# A two-helix minibinder against dephospho-CoA kinase

Target, dephospho-CoA kinase from Mycoplasmatota: MIAITGLPSSGKSYLLNKLKAKGYACFSCDEFIKNIYENKDEINKLFTLLTLDQNIKDKKGVISSLILDDTKRRVIENFFYHKIYEHLSKNKYDFVEIPVLQNNDFDFRSFFNKIVFIDTNSKIRAQRTKQRYRSQKQIALIEKLARQKIKTMPDLTINGDNGVDVEEFLFLCKTNLLKNQ

Starting binder, 65 residues: MTAEEYLRLAILLFQAEANIKSALLHEYADVPEDVRLRVSQEVGRVFGREASRLYKEYKRAEARE

Computed backbone of the complex, before any changes:
């Protein structure tokens, strides 16, 4: 499997959608997480892990607010990463969109024979992120947290400023580039 | 420049990036991981940007030839 990674709003999903349109088997971590949020039993399990009142109506909103707490953020992230790890252990894909390849508790690198990083200008990424978030404080926090989570050296980098060229990406995946001389 | 010349230069830069990252991983493992990661990020950004530009010029030249 080939991993597609990059900072928030770098264009990973855009590239993955073009790969899907070409008939490749693709997996999106963000889409998988969204689907878990629609599962009431899974969200109730997460509330139990966070020691939160099960009677709260807006559980998704409460979870989103907890990203500011380092301890609770780690619990939330590890809950989702455990499920992603289990899923990738049982399912095969050509391409996987994954923002974080390793943390203190999980290492996804063994699933992938190539890791491609999408490098997109910070101003362009900030503009794309601003469309999802209305606060400059939120944008700055998301960027800071994403940069702190970059712990994996990618094999190759593709520029994403004007959207990733799917033919360039496929060329790099098929080209025999020397990783270990 | 011809399409072939653009492609050769794009491949050169992608190969240079791959070789530097392989060396950081295998020959410089004694250097702290965060330092190696930062160097890798800058190498990827600089080489990847120019290689992608050259690849785009290759596709344009190929379409004309």
């Amino acid at each position: 499997m080939i991993a597609i990674t990059g900072l928030p709003s770098s264009g990973k999903s855009y590239l993955l959608n073009k790969l899907k349109a070409k008939g490749y088997a693709c997996f999106s971590c963000d889409e998988f997480i969204k689907n878990i949020y629609e599962n009431k039993d899974e969200i109730n399990k997460l509330f139990t892990l966070l020691t939160l009142d099960q009677n709260i109506k807006d559980k998704k909103g409460v979870i989103s607010s907890l990203i500011l707490d380092d301890t609770k953020r780690r619990v939330i992230e590890n809950f989702f990463y455990h499920k992603i790890y289990e899923h990738l252990s049982k399912n095969k894909y050509d391409f996987v969109e994954i923002p974080v390849l390793q943390n203190n508790d999980f290492d996804f690198r063994s699933f992938f024979n190539k890791i491609v990083f999408i490098d997109t200008n910070s101003k362009i990424r900030a503009q794309r992120t601003k469309q999802r978030y209305r606060s400059q404080k939120q944008i700055a926090l998301i960027e800071k947290l994403a940069r702190q989570k970059i712990k994996t050296m990618p094999d190759l980098t593709i520029n994403g400023d004007n959207g990733v060229d799917v033919e360039e990406f496929l060329f790099l995946c098929k080209t025999n580039l020397l990783k270990n001389q | 420049m011809t399409a072939e010349e653009y492609l050769r230069l794009a491949i050169l830069l992608f190969q240079a990036e791959a070789n530097i990252k392989s060396a950081l991983l295998h020959e410089y493992a004694d250097v702290p991981e965060d330092v190696r990661l930062r160097v890798s990020q800058e190498v990827g950004r600089v080489f990847g940007r120019e290689a992608s530009r050259l690849y785009k010029e290759y596709k344009r030249a190929e379409a004309r030839e």

The site spanned a target loop around Met153, a strand from Leu156 to Asn159, neighbouring Asp119, and a helix bearing Glu168, Phe171 and Leu172. Both binder helices lay against it. All structures and binding effects here were computed, not measured, and may be mistaken.

Each round altered the best design so far, called the reference. Changed residues always belong to the binder, and the partners they touch belong to the target.

## Around the Met153 loop

Round 1 combined Ser22Ala + Ser40Trp. Ser22, on helix 1, had hydrogen-bonded to Asn180, and Ser40, on helix 2, had rested against Met153. Relative to the reference, the pair weakened the predicted association. No reliable pose emerged, so the lost hydroxyl and the added bulk both remained suspects.

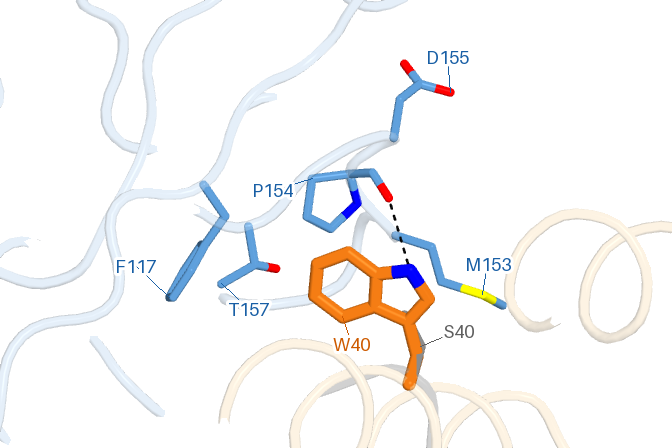
Ser40Trp near target Met153 and Pro154, with the old side chain gray, the new one orange and target residues blue. Dashes in these pictures mark polar contacts in a single prediction; the text follows the consensus of the predictions, so the two can differ.

Round 2 tried Leu7Phe + Leu37Phe. Leu7, on helix 1, had grazed Phe171, while Leu37, on helix 2, had lain against Lys151 and Met153. Per the model, the changes probably impaired recognition. The binder could not be placed with confidence; either rigid ring may have fitted less easily than leucine.

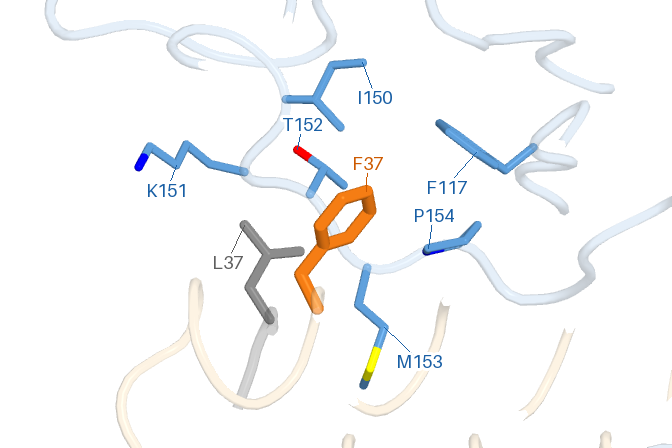
Leu37Phe beside target Ile150, Lys151 and Met153.

Round 3 took Ser40Trp alone, again replacing the serine against Met153. Following this change, the binder was expected to bind less tightly. The pose was again uncertain. Tryptophan was thus enough to do harm, perhaps because these surroundings could not accommodate its large ring.

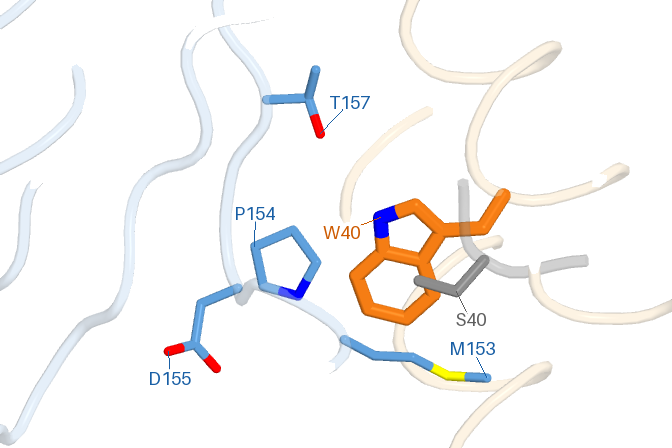
Ser40Trp with target Met153, Pro154, Asp155 and Thr157.

## Along the Thr157 strand and its flanks

Round 4 made Gln15Met + Glu17Asp on helix 1. Gln15 had touched Leu177; Glu17 had touched Leu156 and hydrogen-bonded to Thr157, including its backbone. In this variant, the modelled bond with the target was weaker, and no dependable pose resulted. The shorter aspartate may have fallen short of the strand, though methionine could also have contributed.

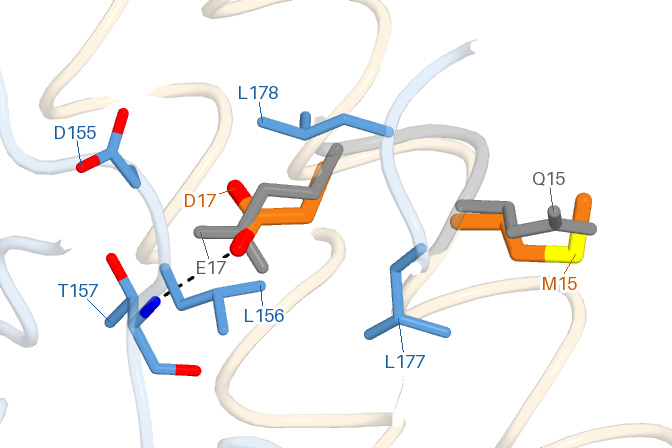
Glu17Asp and Gln15Met near target Leu156, Thr157 and Leu177.

Round 5 paired Phe14Met + Lys21Asp, both on helix 1. Phe14 had leaned on Leu172. Lys21 had contacted Met153 and Asp155 and hydrogen-bonded to Thr157 and the Pro154 backbone. Given these changes, the binder was predicted to bind worse. Its placement was unresolved, but swapping a positive hydrogen-bond donor for an acid beside Asp155 was a plausible cause.

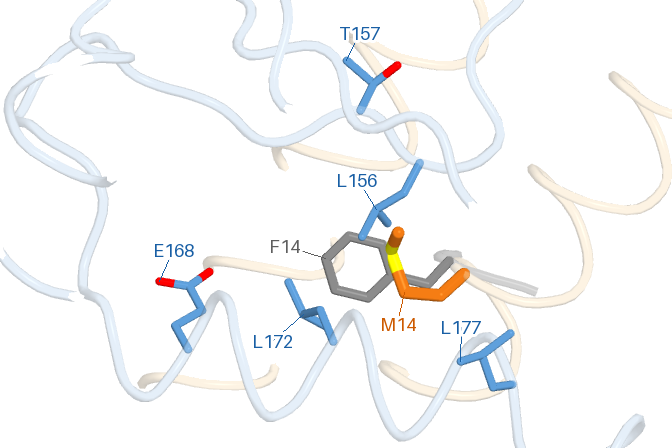
Phe14Met near target Leu156, Leu172 and Leu177.

Round 6 brought Lys21Phe + Glu33Asp + Gly44Tyr. Lys21 had made the contacts just described; on helix 2, Glu33 had lacked a steady partner and Gly44 had skimmed Thr157. With these changes made, binding was expected to be poorer. No trustworthy pose appeared. Phenylalanine cannot supply lysine's hydrogen bonds, and tyrosine may have crowded the strand.

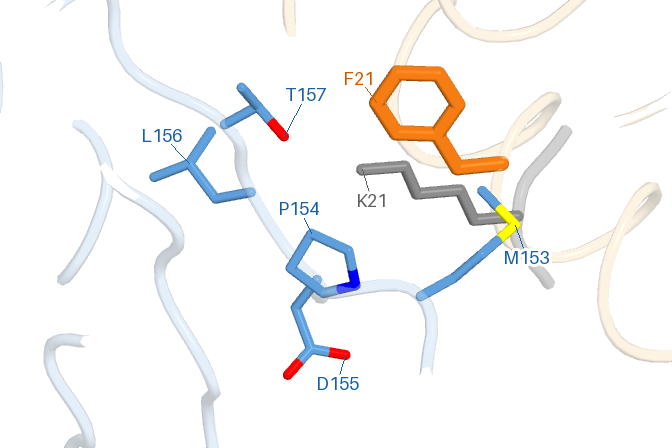
Lys21Phe beside the target stretch from Met153 to Thr157.

## Between the loop and the target helix

Round 7 introduced Asn19Leu + Leu24Val + Leu37Ala. On helix 1, Asn19 had brushed Leu178 and Leu24 had met Met153; Leu37 had covered Lys151 and Met153. Relative to the reference, predicted association was essentially unaltered, and the changes were not kept. Leu19 still only brushed Leu178, Val24 hardly reached Met153, and Ala37 retained just Lys151. New hydrogen bonds, from binder Glu33 to Gln102 and binder Arg49 to the Asp119 backbone, may have compensated.

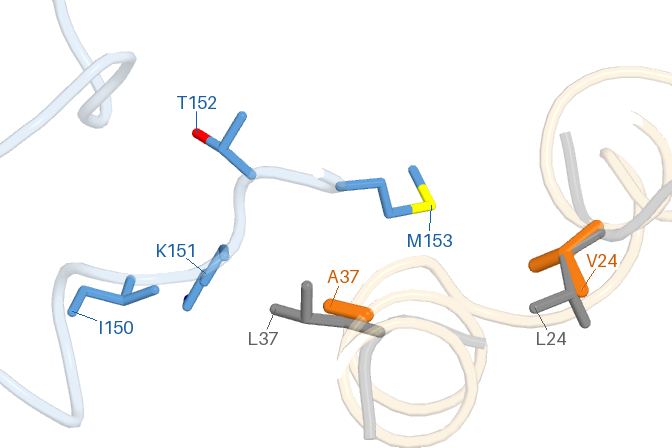
Leu37Ala and Leu24Val by target Lys151 and Met153.

Round 8 tested Ala18Ser + Leu37His. Ala18, on helix 1, had lightly touched Asp155, Leu156, Leu177 and Leu178, and Leu37 had sat against the loop. Per the model, recognition probably suffered. The pose was undetermined. Both changes put polar groups near greasy surfaces, and either could have been costly.

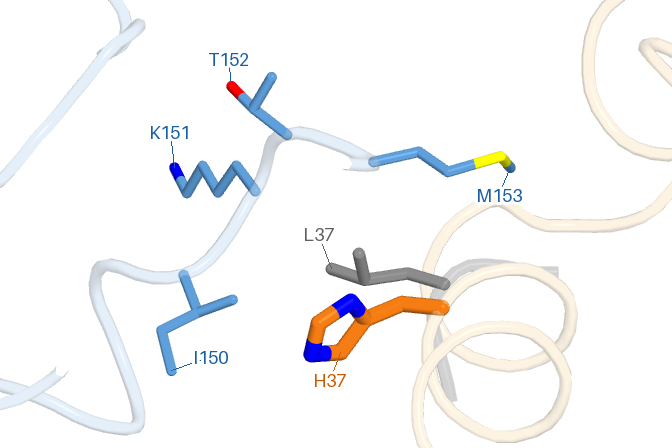
Leu37His, overlaid on the earlier design's pose, near target Lys151 and Met153.

Round 9 made Ile11Gln + Phe14Leu on helix 1, where Ile11 had contacted Phe171 and Phe14 had contacted Leu172. Following these changes, the binder was predicted to bind more tightly, and it became the reference. Gln11 now met Thr175, and Leu14 spanned Leu172 and Thr175, although hydrogen bonds from binder Glu17 to Thr157 and binder Ser52 to Asn159 were lost. The pair may have nested better against the target helix.

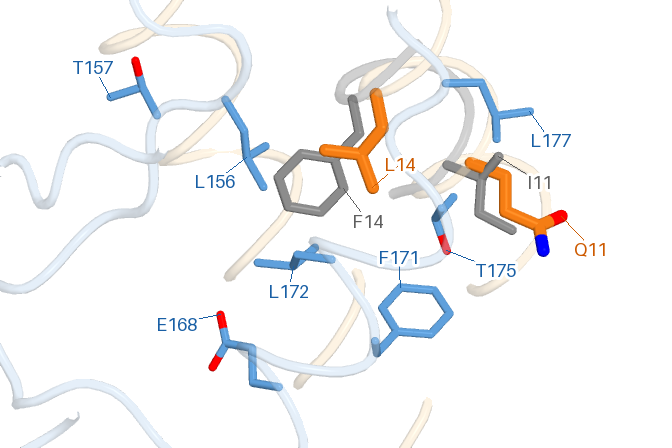
Phe14Leu and Ile11Gln facing target Phe171, Leu172 and Thr175.

## Helix 2 across the site

Round 10 combined Gln41Glu + Ala51Leu. Gln41 had just reached Ile150, and Ala51 had had no consistent partner. In this variant, the computed bond with the target was stronger, so both changes were carried forward. Glu41 made no steady contact, but Leu51 reached Leu172. Binder Tyr6 also met Phe171 and Leu25 met Met153, while Ser52 lost its hydrogen bond to Glu168. Added hydrophobic packing possibly explained the gain.

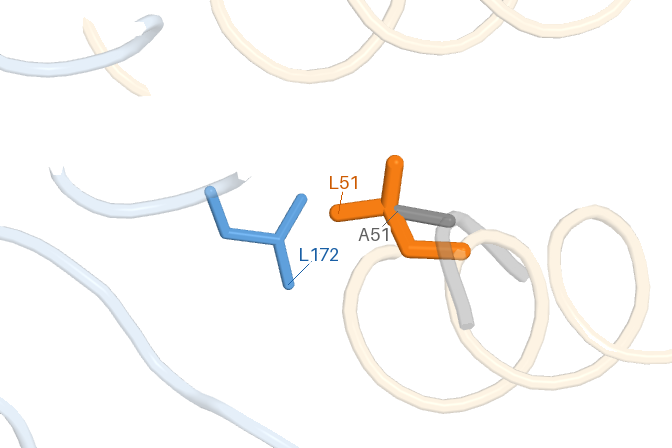
Ala51Leu opposite target Leu172.

Round 11 made the single change Gly48Ser, at a position that had lightly touched Thr157 and Asn159. Given this change, the binder was expected to bind better, and it became the reference. Ser48 settled against Thr157, Ile158 and Asn159, and binder Ser52 met Asn159, though Leu51 drew back from Leu172. The small side chain probably filled a gap over the strand; serine also suits a helix somewhat better than glycine.

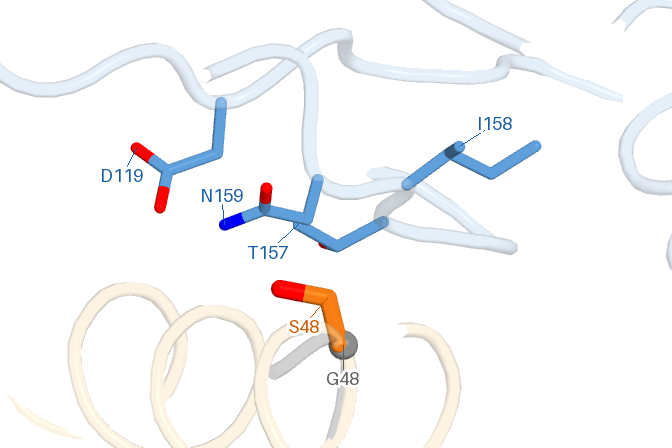
Gly48Ser over target Thr157, Ile158 and Asn159.

## The target helix and the margins of the site

Round 12 tried Leu14Lys + Lys21Pro + Leu51Gln. Leu14 had covered Leu172 and Thr175, Lys21 had held Met153 and the Pro154 backbone, and Leu51 had grazed Glu168 and Leu172. With these changes made, predicted binding was far poorer. No credible pose remained. Proline could have disrupted helix 1, and the other changes removed hydrophobic surface facing Leu172.

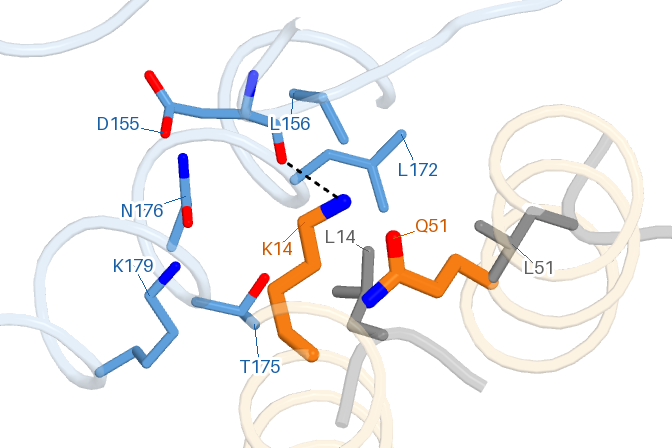
Leu14Lys and Leu51Gln around target Leu172 and Thr175.

Round 13 paired Ala10Met + Lys56Glu. Ala10, on helix 1, had rested on Phe171; Lys56, on helix 2, had skimmed Asn162. Relative to the reference, modelled association stayed about the same, and neither change was retained. Met10 kept the Phe171 contact, which binder Tyr6 lost, while Glu56 sat near the similarly charged Asp165 and Glu168. Renewed hydrogen bonds from binder Glu17 and Lys21 to Thr157 may have offset that repulsion.

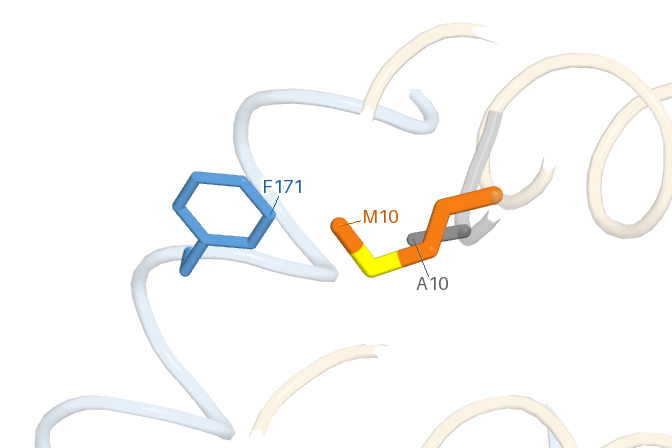
Ala10Met against target Phe171.

Round 14 made Ser40Phe, replacing the serine against Met153. Per the model, this probably impaired recognition. Phe40 touched Met153 and Pro154, but binder Lys21 and Leu24 lost their packing against Met153, and Arg45 left Asp119. In this setting, the ring seemed to displace its neighbours' contacts.

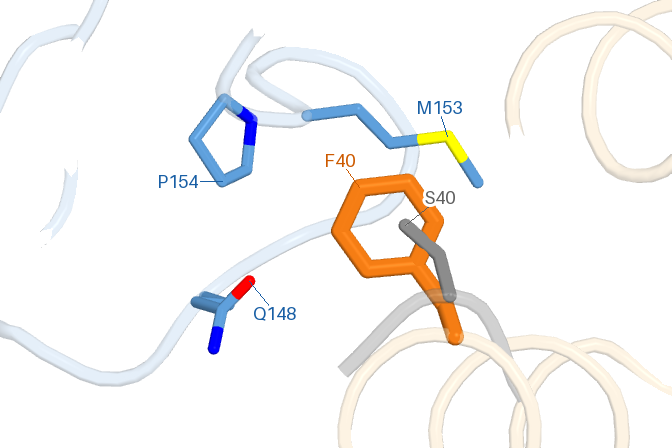
Ser40Phe near target Gln148, Met153 and Pro154.

Round 15 made Glu27Asp, at a helix 1 position without a steady partner. Following this change, the binder was expected to bind about as tightly as the reference, which stayed in place. Asp27 also found no partner, so shortening the acid probably mattered little.

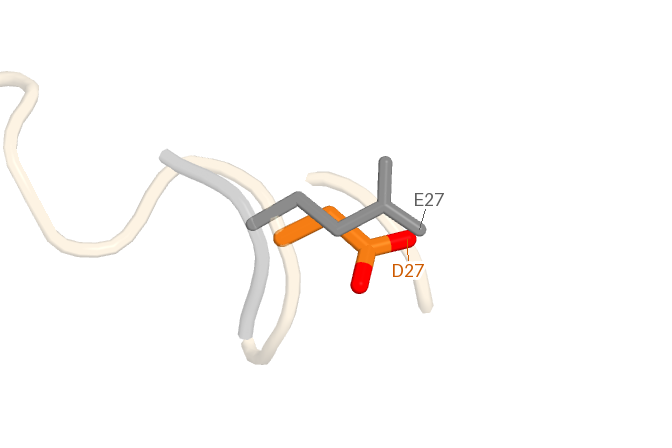
Glu27Asp, with no target residue close enough to draw.

Round 16 tested Tyr6His on helix 1, where the tyrosine had leaned on Phe171. In this variant, the predicted bond with the target was weaker. His6 made no lasting contact, and binder Leu14 and Arg45 lost Leu172 and Asp119 respectively, although Tyr55 gained Phe171. The smaller, more polar ring may have supported this arrangement less well.

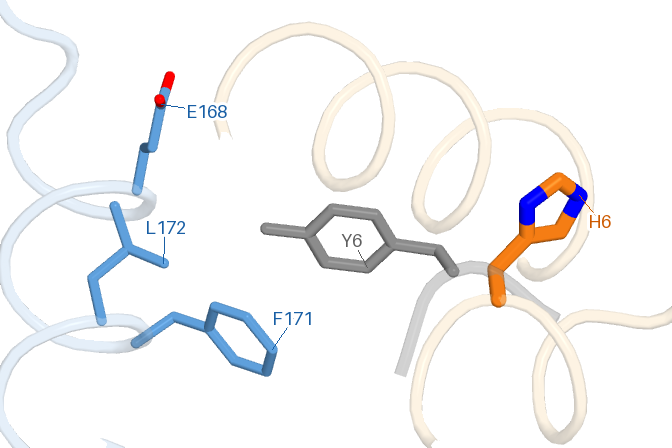
Tyr6His near target Glu168, Phe171 and Leu172.

## Across both binder helices

Round 17 brought Leu14Phe + Leu25Phe + Tyr55Phe. Leu14 had contacted Leu172 and Thr175, and Leu25, on helix 1, had contacted Met153. Tyr55, on helix 2, had lain against Asp165 and Glu168, hydrogen-bonding to the former. Given these changes, the binder was predicted to bind far worse. Its pose could not be established. Removing the hydroxyl and enlarging the leucines were both possible causes.

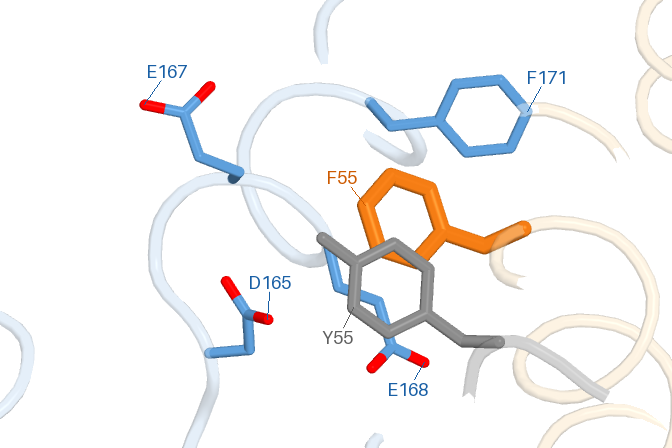
Tyr55Phe among target Asp165, Glu168 and Phe171.

Round 18 combined Ala10Ile + Ser40Phe + Gly44Ala. Ala10 had touched Phe171, Ser40 had touched Met153, and Gly44 had skimmed Thr157. With these changes made, predicted binding was far better, and all were kept. The pose shifted: Ile10 lay against Phe171, Phe40 against Met153 and Pro154, and Ala44 against Thr157. Binder Lys21 gained a hydrogen bond to the Met153 backbone, while Tyr6 left Phe171 and Leu14 traded Leu172 for Asn176. Since Ser40Phe alone had hurt, its companions perhaps allowed a seating that accommodated the ring.

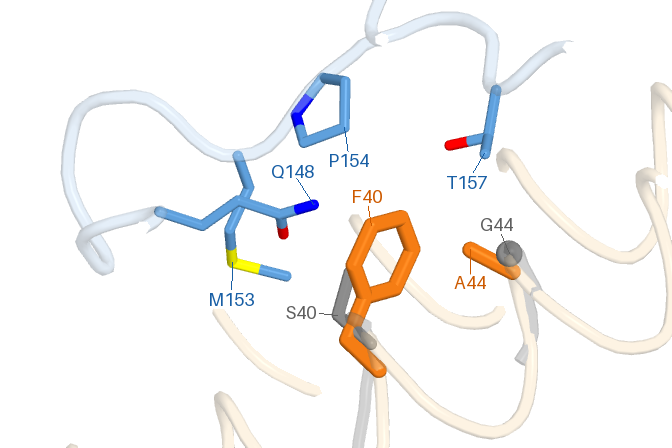
Ser40Phe and Gly44Ala by target Met153, Pro154 and Thr157.

## What the target wants from a binder

The round 18 design was the best overall, with a confidently modelled interface and far better predicted binding than the start. It carried Ala10Ile + Ile11Gln + Phe14Leu + Ser40Phe + Gln41Glu + Gly44Ala + Gly48Ser + Ala51Leu.

Final binder: MTAEEYLRLIQLLLQAEANIKSALLHEYADVPEDVRLRVFEEVARVFSRELSRLYKEYKRAEARE

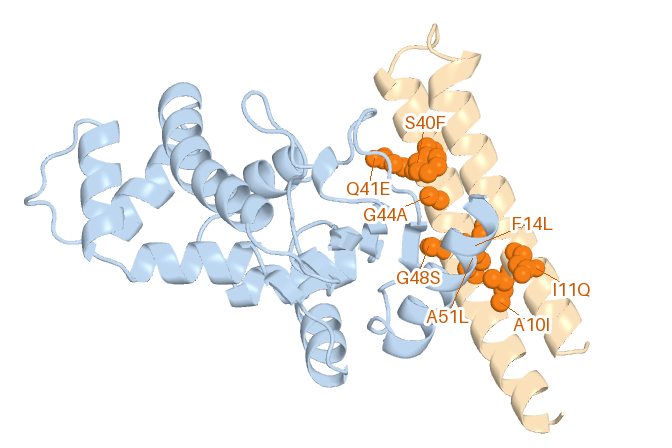
The final complex, with the target pale blue, the binder pale orange and side chains that differ from the start as orange spheres.

At the target helix, the predictions favored hydrophobic cover: binder Leu7, Ile10, Tyr55 and Tyr58 around Phe171, and Leu14 against Thr175 and Asn176. Over the Thr157 strand, they favored small side chains, Ala44 and Ser48, in place of glycine. At the loop, binder Leu24, Leu25 and Phe40 enclosed Met153, with Leu37 beside Ile150, but Phe40 was favored only in the company of Ile10 and Ala44.

Polar contacts completed the modelled interface. Binder Lys21 hydrogen-bonded to the loop backbone and formed a salt bridge with Asp155, Arg45 formed one with Asp119, and Ser52 hydrogen-bonded to Glu168.

The predictions disfavored Ser40Trp and Tyr6His in the designs where each was tried alone. Less certainly, because other changes came along, they argued against replacing Lys21, putting rings at binder position 37, or placing tyrosine at position 44.